Target, a bacterial SnoaL-like domain-containing protein: MSQPTSPFSTLARRYLEVFNAGDATRRRALIERLFTPEATYTDPLGSVAGWDGIDTFVAGAQRQFAGLSFELGGQVDGHNHIARFQWRLGQGGASEPVVIGFDVIVTEGERISAVYGFLDKVPA

Starting nanobody, numbered sequentially rather than by an antibody scheme: EVQLVESGGGLVQPGRSLTLSCAASGFTVRYSTMGWYRQAPGKQRELVAAISLVRIEYADSVKGRFTISRDNAKNSIYLQMNSLRPEDTALYYCAAFRWLTNKDYWGQGTQVTVSS

Structure prediction before any mutation:
């Protein structure tokens, strides 16, 4: 039985909290605490960088997915300075997730320096 | 460069059907929120239908008559307009929201006129 809380699990949960934070001031504060100033985010659509780029991307995701929330879809697996995890986007609780994704994060100290995202399930 | 090109507008009689098309270039429609808006003379632009990764929405005035759809292979969206009424007369715009950049993009519009 694996440990339910680890440094990587804590980072992954904080990462998802950024996407779930509805207040823009709170979201920006979370981003600045969680990411290095030059952190990058890459997914199938492209890349963004820095706190400004990440904040803009998260705002766009929140606008597109309004009314839905992000949750961890399983255990966070990590070693050295990288971790991977599944996330699920939906109404929450017992509801079926609408989107399932898989992210890899790269750390520098207690912060995230890079995110690489993949989409495992999207609606047709 | 992002471009949206609408087509399929025209003059039709009340009760008839019309299909609008919007071809997108410079991005993939698969992950974008896309929609149709319309503007009648002297009125504000209004949402007609939107399709996103997670949901489809319609204005109350068109529910049951209009259907939005997406064809990822053709990088296009469509608006099937059935049971057209004179009140549907407007300039119809294709719009896209790309969540990665948090930006909206608009086409030039295609005119739909419903008249005897």

All structures described here were computed, and the binding outcomes are predictions drawn from them rather than measurements.

## Trial 1: W99F

The CDR3 substitution W99F greatly increased predicted affinity and became the running best. Phenylalanine lay against the same target residues as tryptophan had: L45, F57, G60, A61, Q64 and F65. Around it, binder Y31, T33 and L53 gained packing with target V122, Q64 and L119, respectively, while binder L53 lost target P123 and binder L100 loosened from target L45 and V48. The smaller ring probably fitted this largely hydrophobic site better and let the neighboring loops settle.

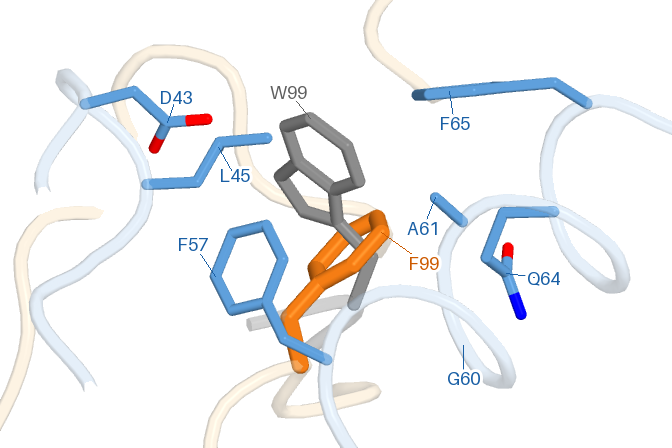
W99F near target L45, F57 and F65, with the old side chain gray, the new one orange and target residues blue. These views use one predicted model apiece and draw its polar contacts as dashes; the text follows the consensus of the predictions, so the two can differ.

## Trial 2: T33G+L53I

T33G+L53I ranked about level with the running best and was not kept. In CDR1, glycine gave up threonine's hydrogen bond and most of its packing with target Q64. In CDR2, isoleucine retained target F65 and V99 but lost L119 and V122. Binder Y31 also lost target V122. New packing of binder L100 against target F57, and of binder N102 against target A59, may have offset these losses.

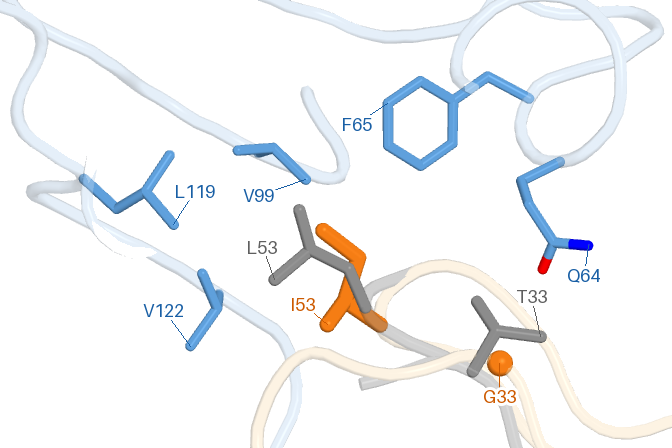
T33G+L53I with target Q64, F65, V99, L119 and V122.

## Trial 3: Y31H

With Y31H in CDR1, predicted affinity was essentially unchanged, and tyrosine was retained. Histidine still met target L119 and V122 but no longer reached P44. A smaller aromatic ring therefore seemed sufficient, and the proline contact apparently contributed little.

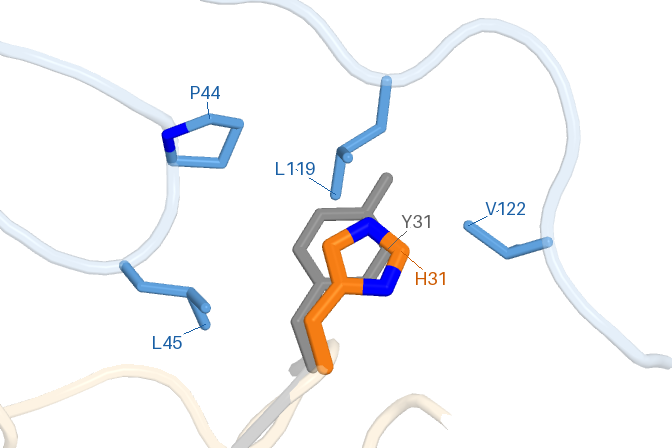
Y31H beside target P44, L45, L119 and V122.

## Trial 4: V54M

The calculation strongly disfavored V54M. In the running best, this CDR2 valine rested on a hydrophobic patch formed by target F65, L68 and V98. The variant could not be placed reliably on the target, so its contacts were unknown. Methionine is also nonpolar, but its longer chain may not have fitted a space suited to valine.

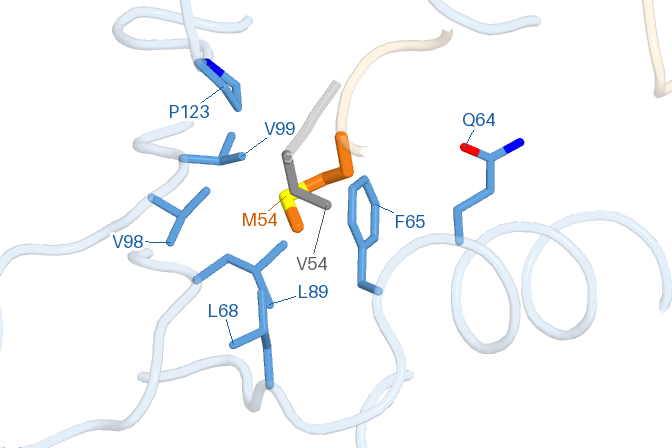
V54M with target F65, L68, L89 and V98.

## Trial 5: R55Y+N102W

R55Y+N102W was predicted to bind far worse than the running best. R55 in CDR2 had hydrogen-bonded to the backbone of target Q64 and A66, whereas N102 in CDR3 had only grazed target T56, A59, G60 and R63. No dependable complex emerged for the variant. Loss of the arginine's bonds and the bulk of tryptophan were both plausible causes, and this trial could not separate them.

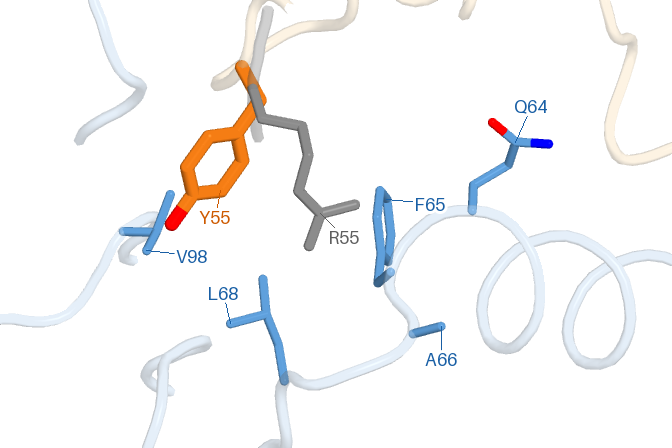
R55Y laid onto the earlier design's pose, near target Q64, F65 and A66.

## Trial 6: Y31L+F97W

Predicted affinity decreased sharply with Y31L+F97W. Binder Y31 had contacted target P44, L119 and V122, and F97 in CDR3 had lain along the target helix at G60, R63 and Q64. The variant's binding mode was uncertain. Removing the ring at one position or enlarging it at the other could each have spoiled the fit.

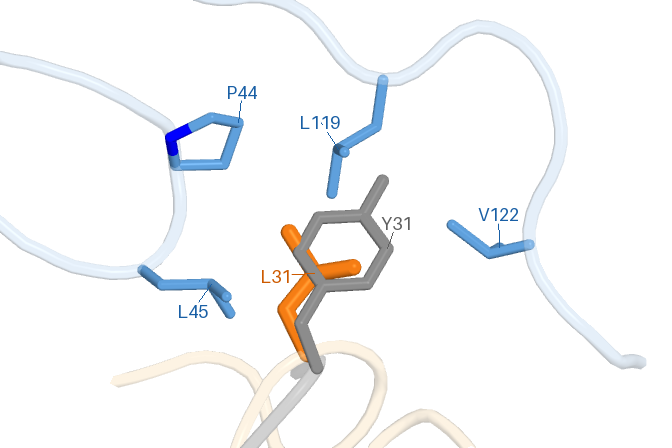
Y31L alongside target P44, L45, L119 and V122.

## Trial 7: L53I+T101Q

L53I+T101Q was far inferior by the score and gave no trustworthy placement. Binder L53 had sat against target F65, V99, L119 and V122, while T101 in CDR3 had made only marginal contact with target T56. Because L53I had been tolerated alongside T33G, suspicion fell on the longer glutamine, although T101Q was not tested alone.

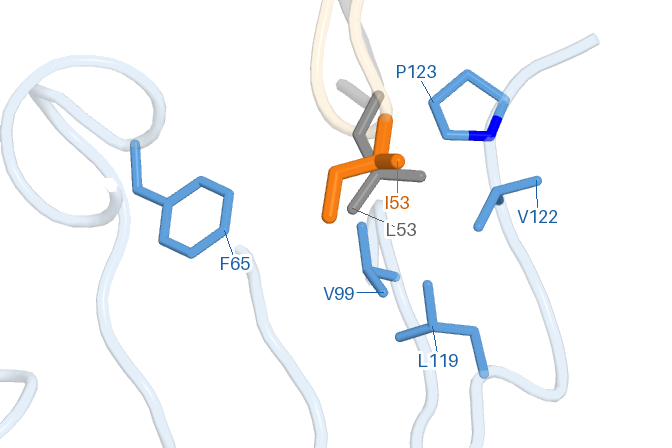
L53I with target F65, V99, L119 and V122.

## Trial 8: T101Y

T101Y ranked far worse than the running best. The threonine's light touch on target T56 did not explain so large an effect, and the variant's contacts could not be established. A small, branched residue may have been needed here to maintain the shape of CDR3.

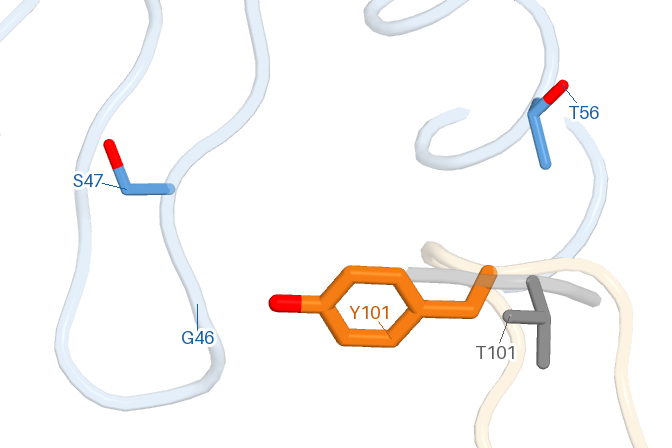
T101Y superimposed on the earlier design's pose, with target G46, S47 and T56.

## Trial 9: F97L

F97L caused a large decrease in predicted affinity. Phenylalanine had covered target G60, R63 and Q64, whereas leucine made no persistent target contact. Binder Y31, T33 and L53 also lost the packing they had gained in trial 1, although binder L100 gained target F57. Glycine leaves a helix surface exposed, and a flat ring probably covered that surface in a way leucine could not, steadying the other loops as well.

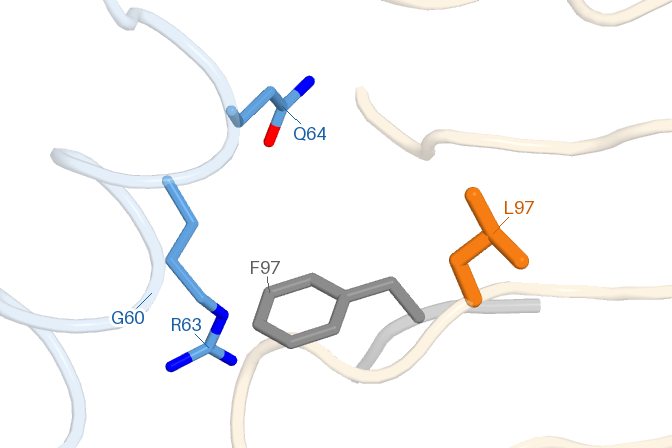
F97L beside target G60, R63 and Q64.

## Trial 10: R55L+F97L

The pair R55L+F97L was heavily disfavored by the calculation, and its position on the target was unresolved. A leucine side chain could not reproduce the hydrogen bonds from binder R55 to the backbone of target Q64 and A66. However, F97L had already been very costly alone, so the effect of R55L could not be judged.

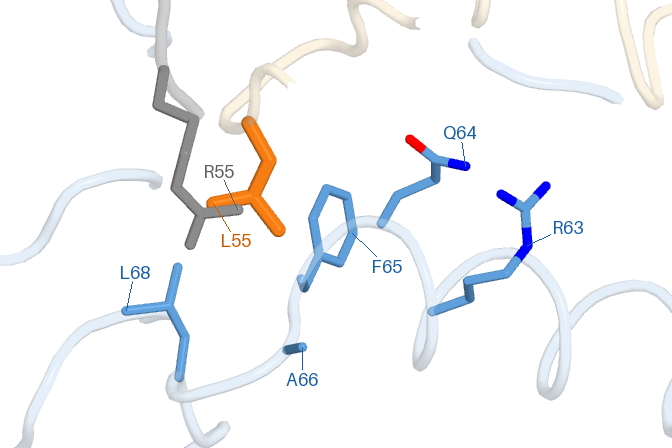
R55L near target Q64, F65 and A66.

## Trial 11: N102D

The N102D variant was predicted to bind much worse and yielded no reliable complex. Asparagine had only skimmed target T56, A59, G60 and R63, so its contacts offered little explanation. Aspartate is nearly the same size, which pointed to the added charge or the loss of the amide's hydrogen-bond donor. The nearby positive charge of target R63 evidently did not compensate.

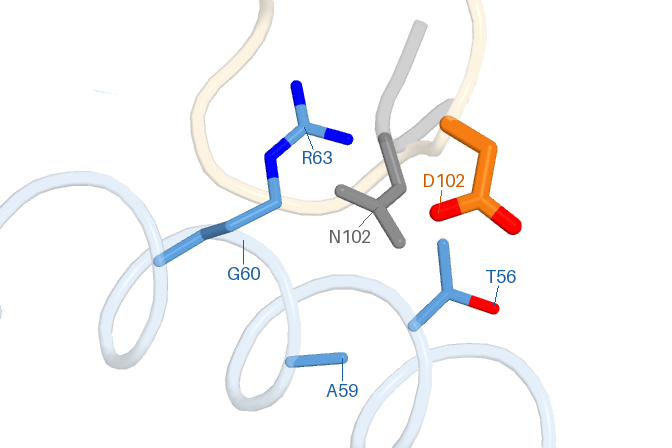
N102D laid onto the earlier design's pose, with target T56, A59, G60 and R63.

## Trial 12: L53M

L53M ranked worse than the running best. Methionine preserved leucine's contacts with target F65, V99, L119 and V122 and added L45, so lost packing did not account for the decline. The cost of ordering a more flexible side chain may have outweighed its wider reach.

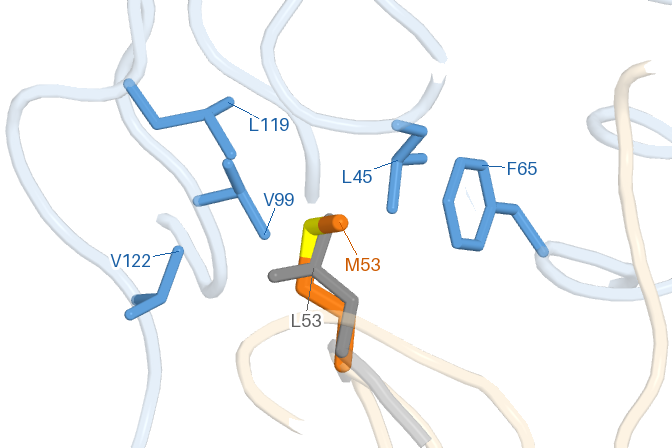
L53M among target L45, F65, V99, L119 and V122.

## Trial 13: N102R

With N102R, predicted affinity decreased steeply. The asparagine had sat loosely beside the target helix from T56 to R63, and the variant could not be positioned with confidence. Arginine may have been too long or been repelled by target R63. Since aspartate had also fared badly, the position appeared to prefer a neutral side chain.

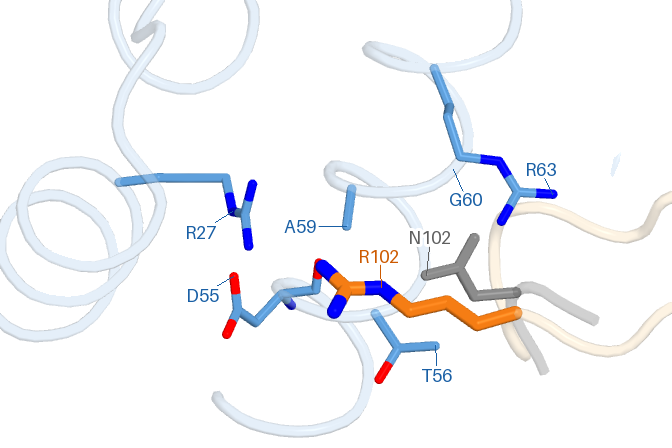
N102R overlaid on the earlier design's pose, near target D55, T56, A59 and R63.

## Trial 14: V54T

By the score, V54T was far inferior to the running best, and no credible binding geometry was obtained. Threonine closely matches valine in shape but would present a hydroxyl to target F65, L68 and V98, whose side chains cannot hydrogen-bond to it. Together with V54M, this suggested that the site required both compactness and nonpolar character.

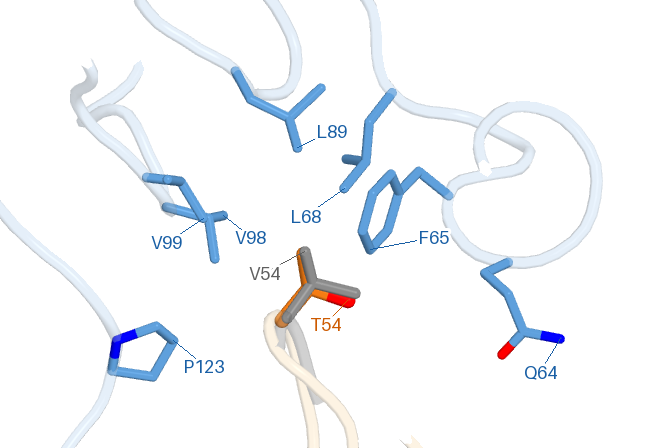
V54T with target F65, L68, L89 and V98.

## Trial 15: T33A+S52N

T33A+S52N was predicted to bind better and became the running best, carrying W99F forward. Alanine lost threonine's hydrogen bond to target Q64 but stayed packed against it. In CDR2, where serine had made no lasting target contact, asparagine hydrogen-bonded to both the backbone and the side chain of target Q64. An amide can donate and accept hydrogen bonds, which may have made it a better partner for glutamine, but neither substitution was tested separately.

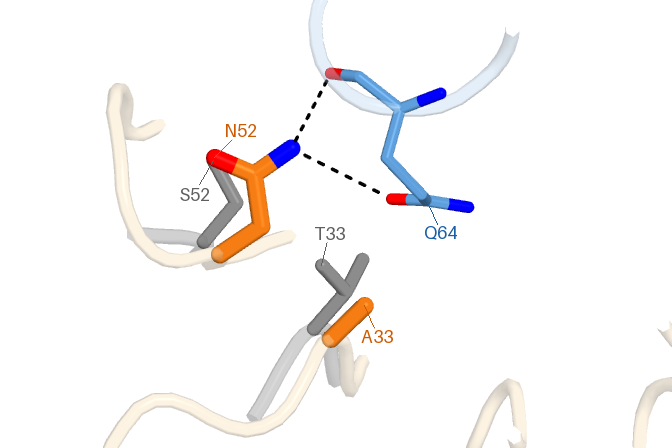
T33A+S52N around target Q64.

## Trial 16: N102W

N102W alone ranked far worse than the new running best. Asparagine had again only brushed target T56, A59, G60 and R63, and the variant's placement was uncertain. Tryptophan may have crowded the helix or distorted CDR3, and could have contributed to the decline in trial 5. Acidic, basic and bulky replacements had now all been disfavored, consistent with a need for a small, neutral amide.

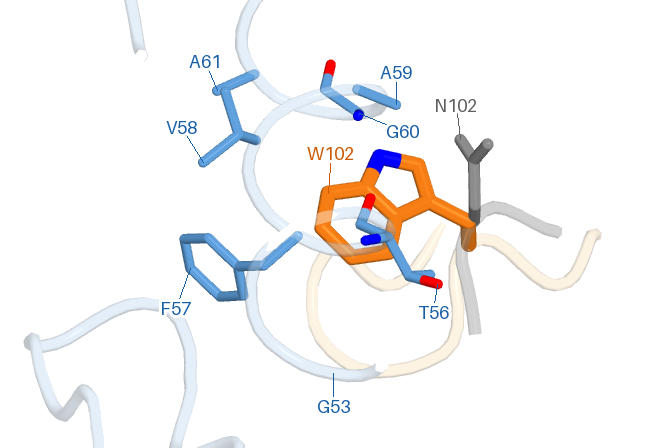
N102W laid onto the earlier design's pose, beside target T56, F57, A59 and G60.

## Trial 17: L100S

The calculation strongly favored L100S in CDR3, and it joined the running best. Leucine had made only glancing contact with target L45, G46, S47, V48, T56 and F57. Serine remained loosely near the last four, and the salt bridge between binder D104 and target R63 was lost. These contacts did not explain the gain. Possibly a small polar residue suited the loop better than a hydrophobic one that was poorly buried.

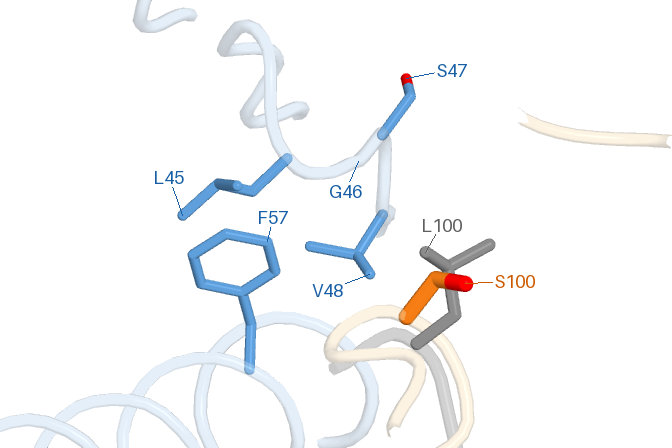
L100S with target L45, G46, S47, V48 and F57.

## Trial 18: R55P

R55P greatly decreased predicted affinity. Proline lost arginine's hydrogen bonds to the backbone of target Q64 and A66 and formed no stable contact of its own. Binder A33 and N52 also lost their packing and hydrogen bonds, respectively, with target Q64. Binder Y31 gained target L45, and binder D104 regained its salt bridge to target R63, without making up the deficit. Proline probably both removed a polar anchor and reshaped CDR2.

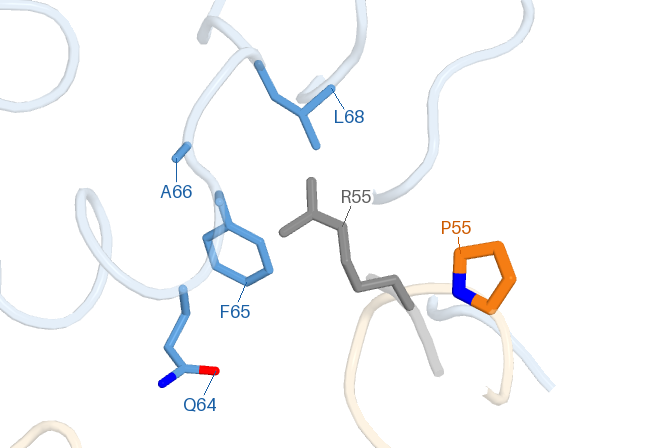
R55P beside target Q64, F65, A66 and L68.

## Trial 19: L53I

On its own, L53I ranked about the same as the running best, and leucine was kept. Isoleucine maintained contact with target F65, V99 and L119 while exchanging V122 for L45. This hydrophobic patch seemed to accept either branched isomer, which supported the earlier suspicion of T101Q in trial 7.

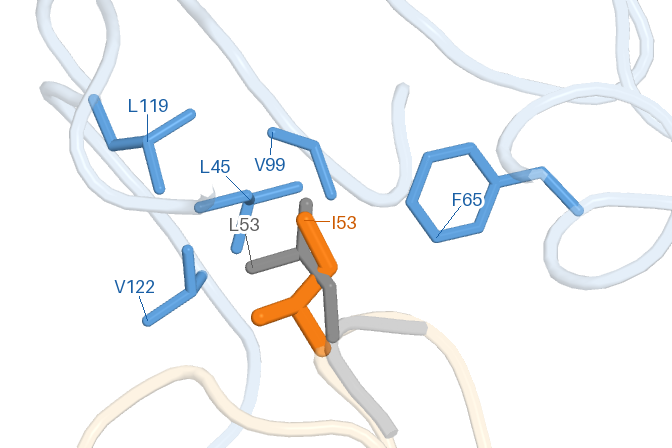
L53I among target L45, F65, V99, L119 and V122.

## Final design and target preferences

The best design overall was T33A+S52N+W99F+L100S, which ranked far better than the starting nanobody and had a confidently modeled interface.

Final sequence: EVQLVESGGGLVQPGRSLTLSCAASGFTVRYSAMGWYRQAPGKQRELVAAINLVRIEYADSVKGRFTISRDNAKNSIYLQMNSLRPEDTALYYCAAFRFSTNKDYWGQGTQVTVSS

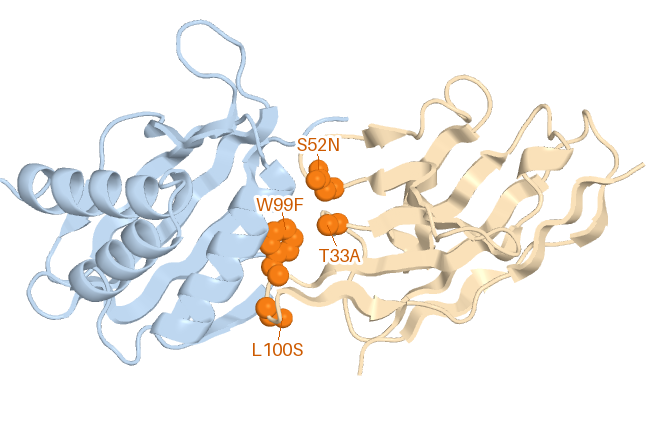
The whole final complex, with the target pale blue, the binder pale orange and side chains that differ from the start as orange spheres.

The predictions favored a binder that combined closely fitted hydrophobic side chains with hydrogen bonds around target Q64. Phenylalanines at binder positions 97 and 99 covered the target helix between F57 and F65, outranking leucine at 97 and tryptophan at 99. Beside them, binder position 53 suited leucine or isoleucine, position 54 a compact, nonpolar valine against target F65, L68 and V98, and position 31 tyrosine or histidine against target L119 and V122.

The favored polar arrangement paired binder N52 and A33 at target Q64, with binder R55 holding the target backbone at Q64 and A66. Binder positions 100 to 102 did best with small, neutral, polar residues, and N102 hydrogen-bonded to target R63 in the final model.

The predictions argued against methionine at binder position 53 or 54, a hydroxyl at 54, proline at 55, leucine at 100, a large residue at 101, and charge or bulk at 102. Neither a wider spread of contacts nor a salt bridge to target R63 ensured higher predicted affinity.